A protein loop is an awkward thing to grip: its exposed backbone needs precisely placed hydrogen-bond partners, while its greasy side chains need cover from water. The site on this target, a FLYWCH-type domain-containing protein from Macrosiphum euphorbiae, posed both demands, with several positive charges nearby. The binder was a nanobody. All structures and binding changes described here were predicted by computation, not observed in experiments.

Target sequence, possibly a single domain: MEVIKSNKGGNKICWRGYTYIMKHQGRKRLTWRCTKERSLKCRGTMYTDLQIGHPQIGKVHSHIADKHEVNAIKCIYKLKEAAKQTKTNPAEIYAENVKTLDAQSQA

Starting nanobody: QVQLVESGGGLVQAGGSLRLSCAASGSIFSLLTMGWYRQAPGKQRDFLAVIQPDGGTNYADSVKGRFTISRDNAKNTAYLQMNSLKVEDTAVYYCAAENTVDPFDSYWGQGTQVTVSS

Here is the predicted structure of the unmutated complex.
């Protein structure tokens, strides 16, 4: 399970070929919904504790997992974070992060 | 390991129909979620339909009402009935499967070409 930040500063979870955004904060756990809820009418959910740990499967997704798509999303996030922090040439940042994505996609 | 083999692709005239089949082996088929995707040249792979073990279905808006996913657990096979085909439906069609229990992974077929001529 990996956690990244959305453009609005909220948490996004990448887990087992799906991505999730927070749906509800309960007393003892967080409920996360699939990011494809609107686009694909996906009913998939997951749960974590309040520290965003101990992930558990909730409702079954209404589409098949795609590990390569999720890895690309993580790579794009890393590119955007690098561009904010360094003012480095965007082509150089892209080249470094593409090398990382290729290694993860092969694993 | 799950192995998926698509069949039933080919050339069809616009307005026609075609039925794709996906034979699955190497796992308990009744536990799999089965899905269909397609990819046209130069485009991203698009979701079309999924059928869950309990028979629940979900469709992309672009094919809803024209395409029907089904399964036959006795034959370890999923189907995609495609009606009212359009030239825009021309693509390689992929079968996919997921076991959400063990192993928690997804599997993909090699694809079958569907070409719709006007």
């Amino acid at each position: 399970m990996e956690v990244i930040k959305s453009n609005k500063g909220g948490n996004k979870i990448c887990w087992r070929g799906y991505t999730y955004i927070m749906k509800h904060q309960g007393r003892k756990r967080l409920t996360w919904r699939c990011t494809k809820e609107r686009s694909l009418k996906c009913r998939g959910t997951m749960y974590t504790d309040l520290q965003i740990g101990h992930p558990q499967i909730g409702k079954v997704h209404s589409h098949i997992a795609d590990k390569h798509e999720v890895n690309a999303i993580k790579c794009i996030y890393k590119l955007k974070e690098a561009a904010k922090q360094t003012k480095t040439n965007p082509a150089e940042i892209y080249a470094e992060n593409v090398k990382t994505l290729d290694a993860q996609s092969q694993a | 390991q799950v192995q998926l083999v698509e069949s039933g692709g080919g050339l069809v005239q616009a307005g026609g129909s075609l039925r794709l089949s996906c034979a699955a082996s190497g796992s308990i088929f009744s536990l799999l979620t089965m899905g269909w995707y397609r990819q046209a040249p130069g485009k991203q792979r698009d979701f079309l339909a999924v059928i869950q073990p309990d028979g629940g279905t979900n469709y992309a808006d672009s094919v809803k009402g024209r395409f029907t996913i089904s399964r036959d657990n006795a034959k370890n096979t999923a189907y995609l009935q495609m009606n009212s085909l359009k030239v825009e439906d021309t693509a390689v069609y992929y079968c996919a499967a997921e076991n959400t229990v063990d192993p928690f992974d997804s599997y993909w077929g090699q694809g079958t070409q569907v070409t719709v001529s006007s």

Residues are numbered sequentially along each chain, not by an antibody scheme. At the start, the nanobody lay along the target's H61 to A65 loop, with CDR3 reaching toward the target's R16, Y18 and K67. Each mutant was made from, and compared with, the best design so far, called the incumbent.

## T33M and E98D

The binder's T33, in CDR1, rested against the target's I64. Its E98, in CDR3, touched the target's I64 and Y18 and hydrogen-bonded to Y18 and the A65 backbone. With T33M and E98D, the mutant was expected to be a much stronger binder and became the incumbent.

M33 still covered I64, and the shorter D98 kept both hydrogen bonds. The binder's D102 gained a salt bridge to the target's R16. The loop may have seated more snugly, though neither swap could be credited alone.

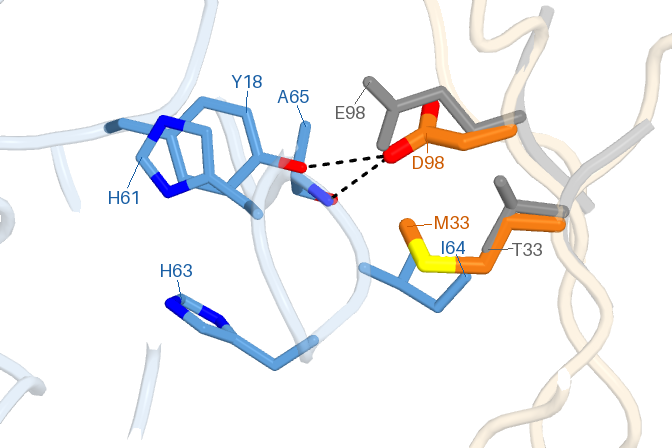
E98D and T33M beside the target's Y18, I64 and A65, with old side chains gray, new ones orange and target residues blue. These views use one predicted model apiece and draw its polar contacts as dashes; the text counts only contacts that most of the models share.

## Q52L and D102R

Q52L replaced a CDR2 amide bonded to the target's H61 backbone, and D102R reversed the charge facing the target's R16. The pair was computed to be unfavorable.

L52 only grazed the loop, and R102 put one positive charge near another. Either lost polar interaction could have been responsible.

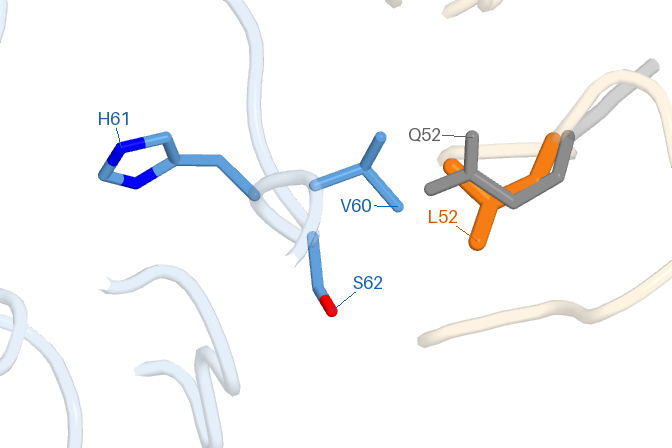
Q52L beside the target's V60, H61 and S62.

## M33I and N58S

M33I altered the cover over the target's I64. N58S shortened a CDR2 residue that hydrogen-bonded to the target's backbone at both L40 and S62. A far weaker binder was expected.

No reliable binding arrangement emerged. Serine may have been too short to bridge the two backbone sites, although the branched isoleucine could also have interfered.

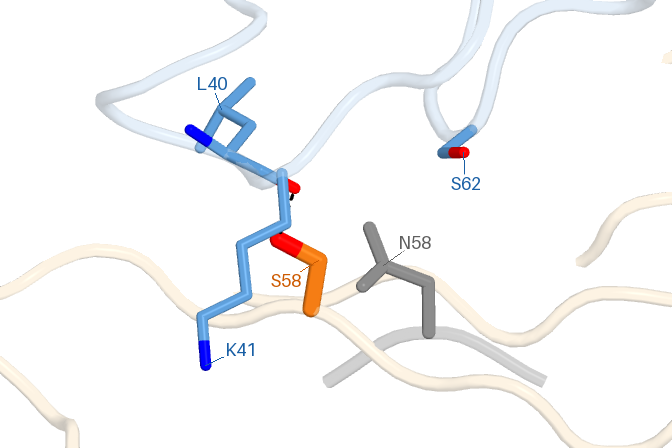
N58S near the target's L40, K41 and S62.

## N58Q and D102Y

N58Q lengthened that bridging side chain by one carbon, while D102Y removed the acid paired with the target's R16. Together they were computed to be strongly unfavorable.

The model could not place this mutant with confidence. Glutamine retains the amide, so if position 58 was responsible, reach mattered as well as chemistry.

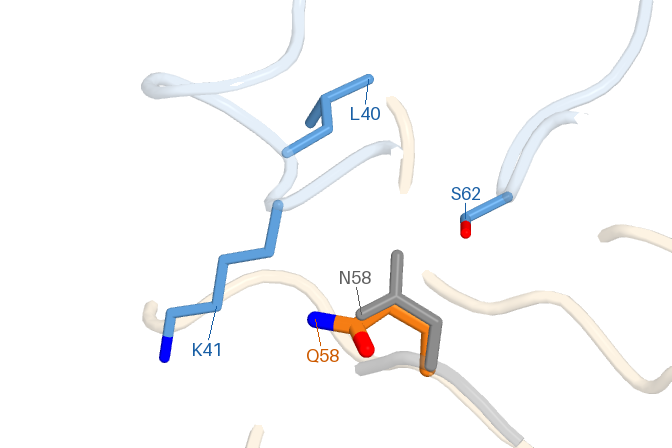
N58Q near the target's L40, K41 and S62.

## D98F and S106T

The binder's D98 and S106, both in CDR3, each hydrogen-bonded to the target's A65 backbone. D98F and S106T gave what was expected to be a much weaker binder.

Its position on the target was uncertain. Phenylalanine's ring cannot replace those aspartate bonds and threonine adds a methyl group, so crowding near A65 was a plausible cause.

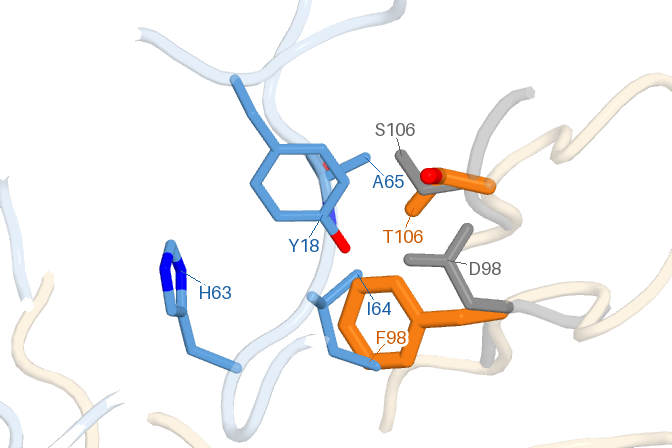
D98F and S106T laid onto the earlier design's pose, near the target's Y18, I64 and A65.

## D102R and F104T

These swaps changed two CDR3 partners of the target's R16: the salt-bridging D102 and the F104 ring that lay against it. The pair was computed to be about neutral, and the incumbent stayed.

Neither new residue held a lasting contact, suggesting that these interactions with R16 were dispensable. That also shifted suspicion toward Q52L in the earlier pairing with D102R.

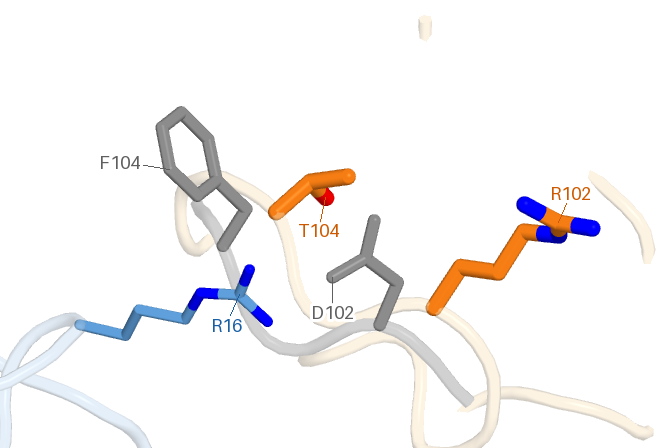
F104T and D102R near the target's R16.

## N58S, D102R, F104Y and D105L

This mutant changed the binder's N58 bridge, both of those R16 partners, and D105, which formed a salt bridge with the target's K67. It was expected to be a far weaker binder.

Y104 still lay against R16, but R102 and L105 found no steady partner, and S58 merely brushed the target's L40 and S62. The lost backbone bonds were a likely contributor among several.

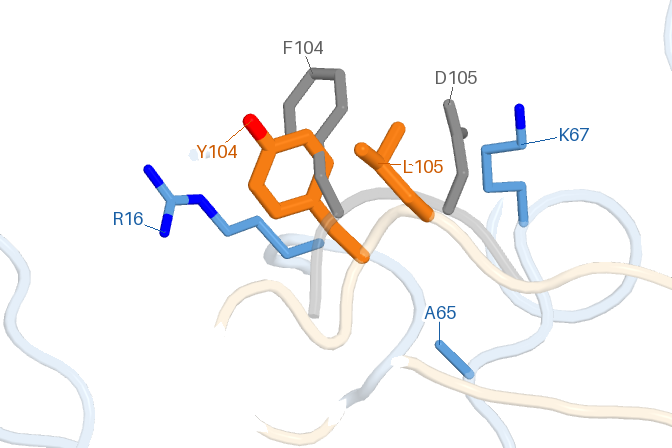
F104Y and D105L near the target's R16, A65 and K67.

## D98N and D105S

D98N neutralized the acid bonded to the target's Y18 and A65, and D105S removed the one paired with its K67. Expected binding was essentially unchanged, so neither swap was kept.

N98 retained the A65 bond and I64 contact but lost the Y18 bond, while S105 had no stable contact. Neither negative charge appeared essential.

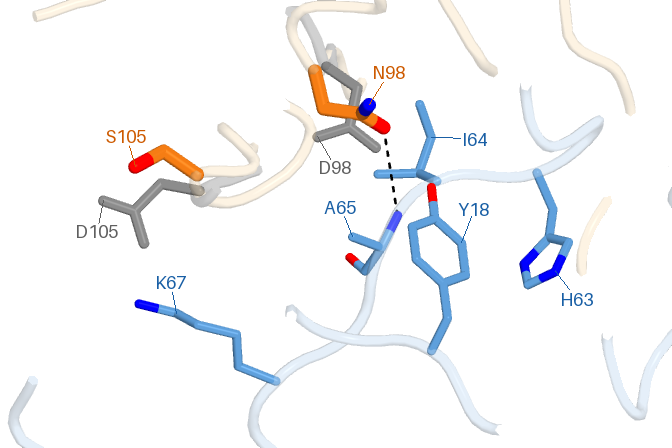
D98N and D105S near the target's Y18, I64, A65 and K67.

## N58R, V101Y, P103Y and D105W

Four larger side chains replaced the binder's bridging N58, its V101 and P103, which grazed and pressed on the target's I57 respectively, and D105, the partner of the target's K67. The combination was computed to be highly unfavorable.

No dependable complex was predicted. Arginine probably fitted poorly between the backbone segments, but three new aromatic residues could also have disrupted CDR3.

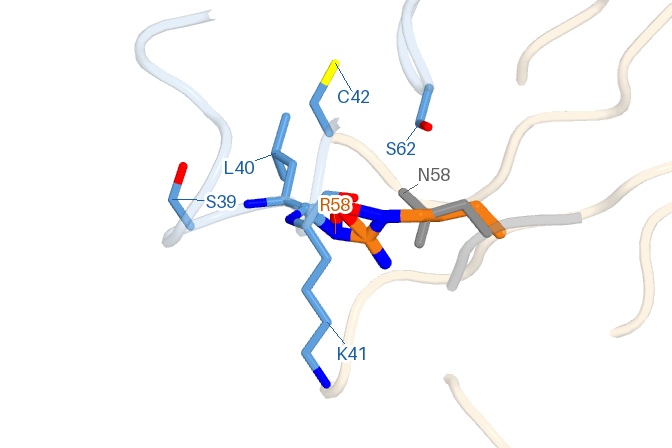
N58R near the target's L40, K41 and S62.

## P103Q and F104T

In CDR3, P103 lay against the target's I57 and F104 against its R16. P103Q with F104T was expected to yield a stronger binder, and this mutant became the incumbent.

Q103 kept the I57 contact, and T104 formed a backbone hydrogen bond to the target's K67. The binder's T100 reached the target's V60, while the D102 salt bridge disappeared. Replacing the rigid proline may have let CDR3 settle differently, though that swap was never tested alone.

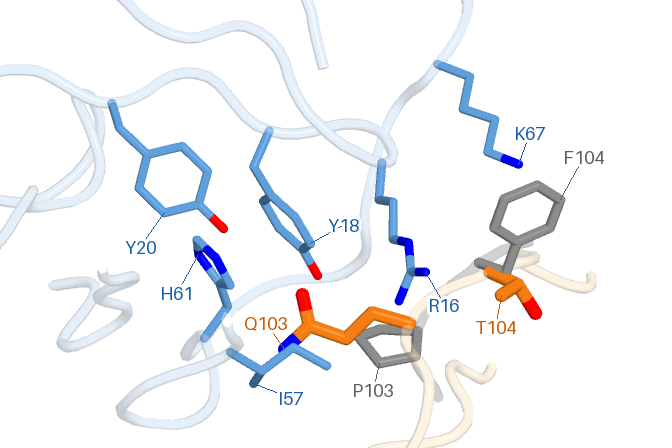
P103Q and F104T near the target's R16, Y18, I57 and K67.

## Q52L and T104D

Q52L again removed the amide bonded to the target's H61 backbone, and T104D changed the residue whose backbone bonded to its K67. The result was expected to be a weaker binder.

D104 gained a salt bridge to K67 and touched R16, but L52 scarcely met the loop. The new charge pair apparently could not make up for the hydrogen bonds lost.

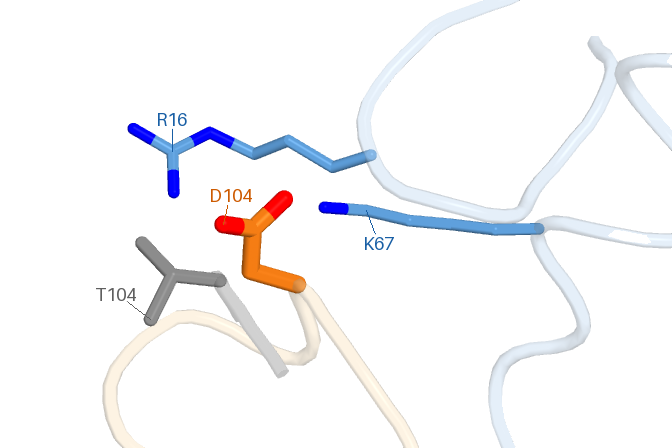
T104D near the target's R16 and K67.

## D98S and V101P

D98S trimmed the binder residue touching the target's Y18, I64 and A65. V101P stiffened a CDR3 position in faint contact with the target's I57. The swaps were computed to be roughly neutral and were not carried forward.

S98 lost both hydrogen bonds and P101 made only glancing contacts, but the binder's D102 regained its R16 salt bridge. Position 98 seemed to tolerate a small polar residue, perhaps with compensation elsewhere.

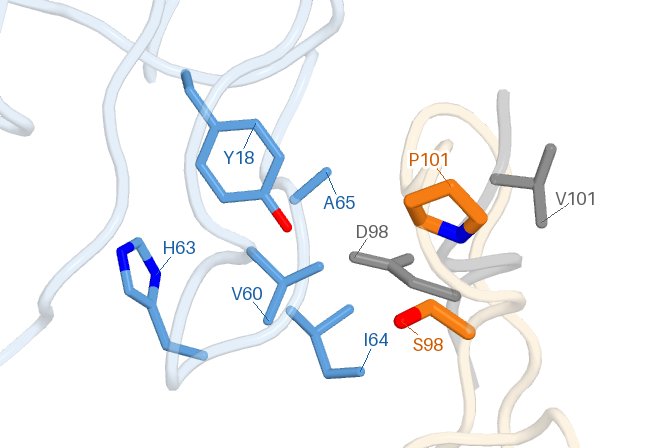
D98S and V101P near the target's Y18, V60, I64 and A65.

## G35R, T100A, D105E and S106R

The binder's G35, in CDR1, lay just within reach of the target's I64, while T100, D105 and S106 contacted the target's V60, K67 and A65 backbone respectively. Swapping all four was computed to be very unfavorable.

The mutant had no convincing docked arrangement. Arginines in place of glycine and serine may have left too little room for the target loop.

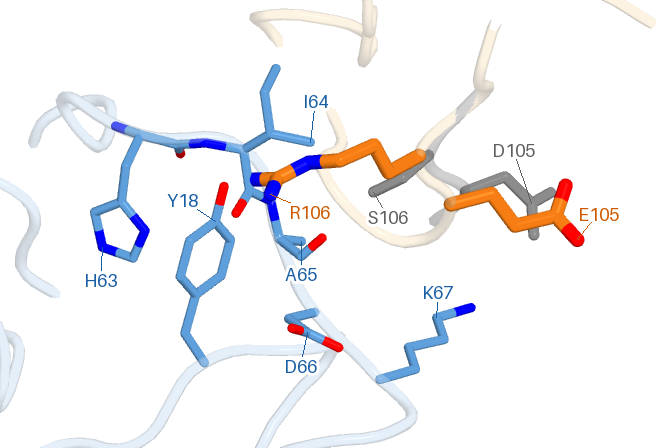
S106R and D105E laid onto the earlier design's pose, near the target's I64, A65 and K67.

## M33N, D102R, T104D and D105N

The binder's M33 covered the target's H61 and I64. D102 and T104 made backbone hydrogen bonds to the target's R16 and K67 respectively, and D105 paired with K67. With all four swapped, a stronger binder was expected, and it took over as incumbent.

N33 hydrogen-bonded to the target's H61 backbone, and the binder's Q52 added a bond to the V60 backbone. R102 preserved the backbone bond to R16, D104 lay against R16, and N105 made little contact. Better pairing with the loop's backbone may have outweighed the lost salt bridge, but no single swap was isolated.

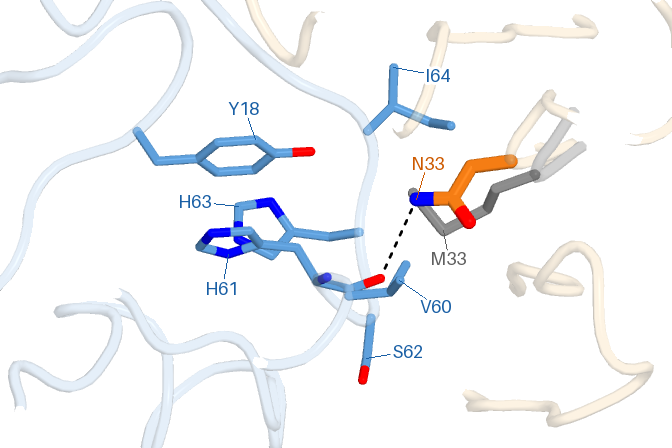
M33N beside the target's V60, H61 and I64.

## T57E and Q103S

The binder's T57, in CDR2, lightly touched the target's R43. Its Q103 lay against the target's Y18 and I57 and shared a backbone-to-backbone hydrogen bond with G17. T57E and Q103S were computed to be strongly unfavorable.

The nanobody docked differently, with E57 lacking a steady partner and S103 only skimming the target's Y47 and K59. Losing glutamine's contacts may have unmoored CDR3.

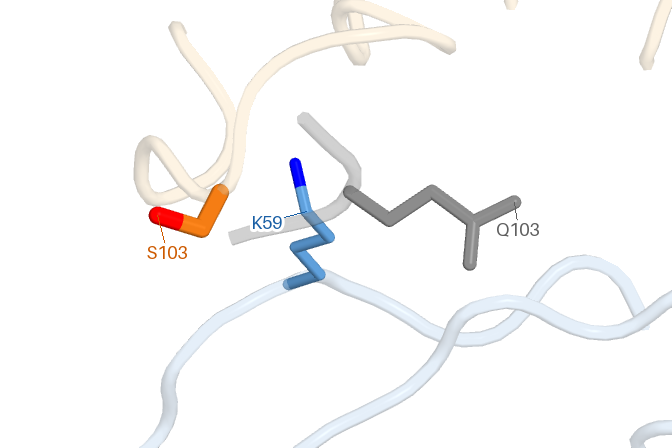
Q103S near the target's K59, with the old binder laid onto the new pose.

## A96V and S106T

A96V enlarged a CDR3 residue touching the target's I64, and S106T added a methyl group beside the hydroxyl bonded to its A65 backbone. This mutant was expected to be a much weaker binder.

Both contacts survived, although the binder's Q103 lost its bond to the target's G17. The contacts did not fully explain so large a change; branching may have strained a close fit.

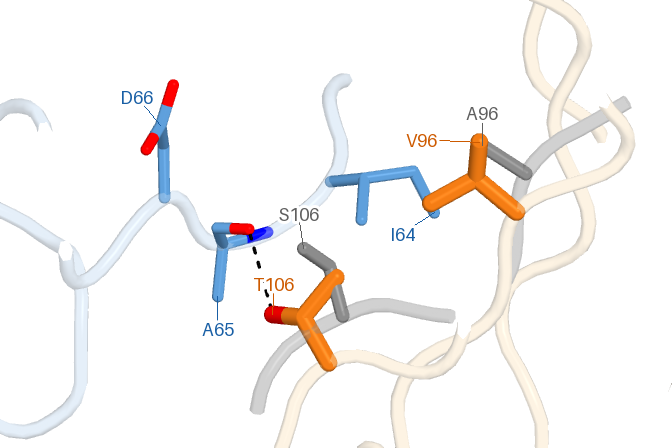
S106T and A96V beside the target's I64, A65 and D66.

## T57P and N58Q

T57P put proline at the position grazing the target's R43, and N58Q lengthened the neighboring bridge to its L40 and S62. The pair was computed to be severely unfavorable.

No trustworthy placement was found. Proline may have distorted CDR2, but the result also matched every earlier mutant that replaced N58.

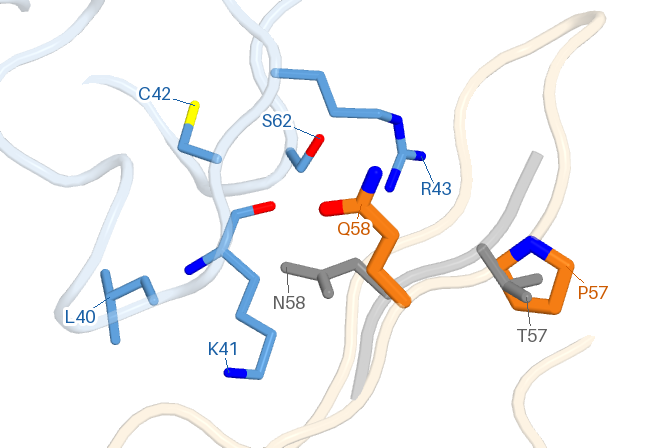
N58Q and T57P laid onto the earlier design's pose, near the target's L40, R43 and S62.

## Q52L and T100V

By now the binder's Q52 hydrogen-bonded to the target's S62 and to the V60 and H61 backbone, while T100 rested on V60. Q52L and T100V made both positions nonpolar, and a weaker binder was expected.

Both new residues touched V60, but the hydrogen bonds from position 52 were gone. Hydrophobic contact seemed a poor substitute for them.

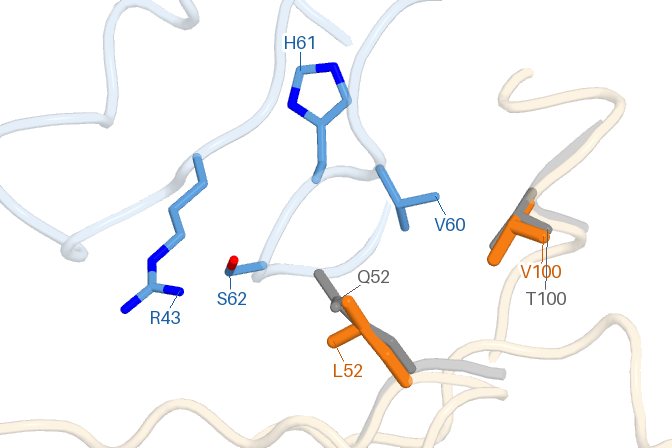
Q52L and T100V near the target's V60, H61 and S62.

## What the predictions favor

The best design carried T33N, E98D, D102R, P103Q, F104D and D105N relative to the start. It was expected to be a much stronger binder, with a confidently modelled interface.

Final nanobody: QVQLVESGGGLVQAGGSLRLSCAASGSIFSLLNMGWYRQAPGKQRDFLAVIQPDGGTNYADSVKGRFTISRDNAKNTAYLQMNSLKVEDTAVYYCAADNTVRQDNSYWGQGTQVTVSS

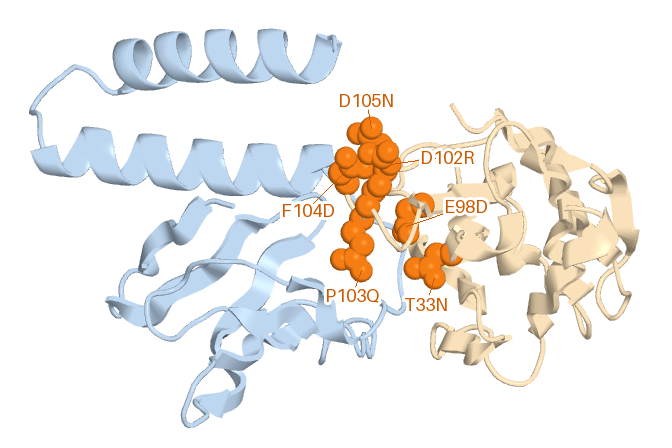
The final complex, with the target pale blue, the binder pale orange and side chains that differ from the start as orange spheres.

Above all, the predictions favored short or mid-length polar side chains matched to the target's exposed backbone. The binder's N58 bridged the target's L40 and S62, Q52 bonded to V60, H61 and S62, N33 to H61, and D98 and S106 to A65. Every mutant replacing Q52, N58 or S106 was computed to be unfavorable, although each carried other swaps too.

Contact by shape completed the interface. The binder's A96 and framework Y37 met the target's I64, framework F47 covered L40 and H63, and Q103 lay against Y18 and I57. Salt bridges to the target's R16 and K67 appeared optional.

The predictions argued against leucine at binder position 52, any change of reach at 58, shortening Q103, and added bulk at 35, 96, 98 or 106, where the target's I64 and A65 seemed to leave little room.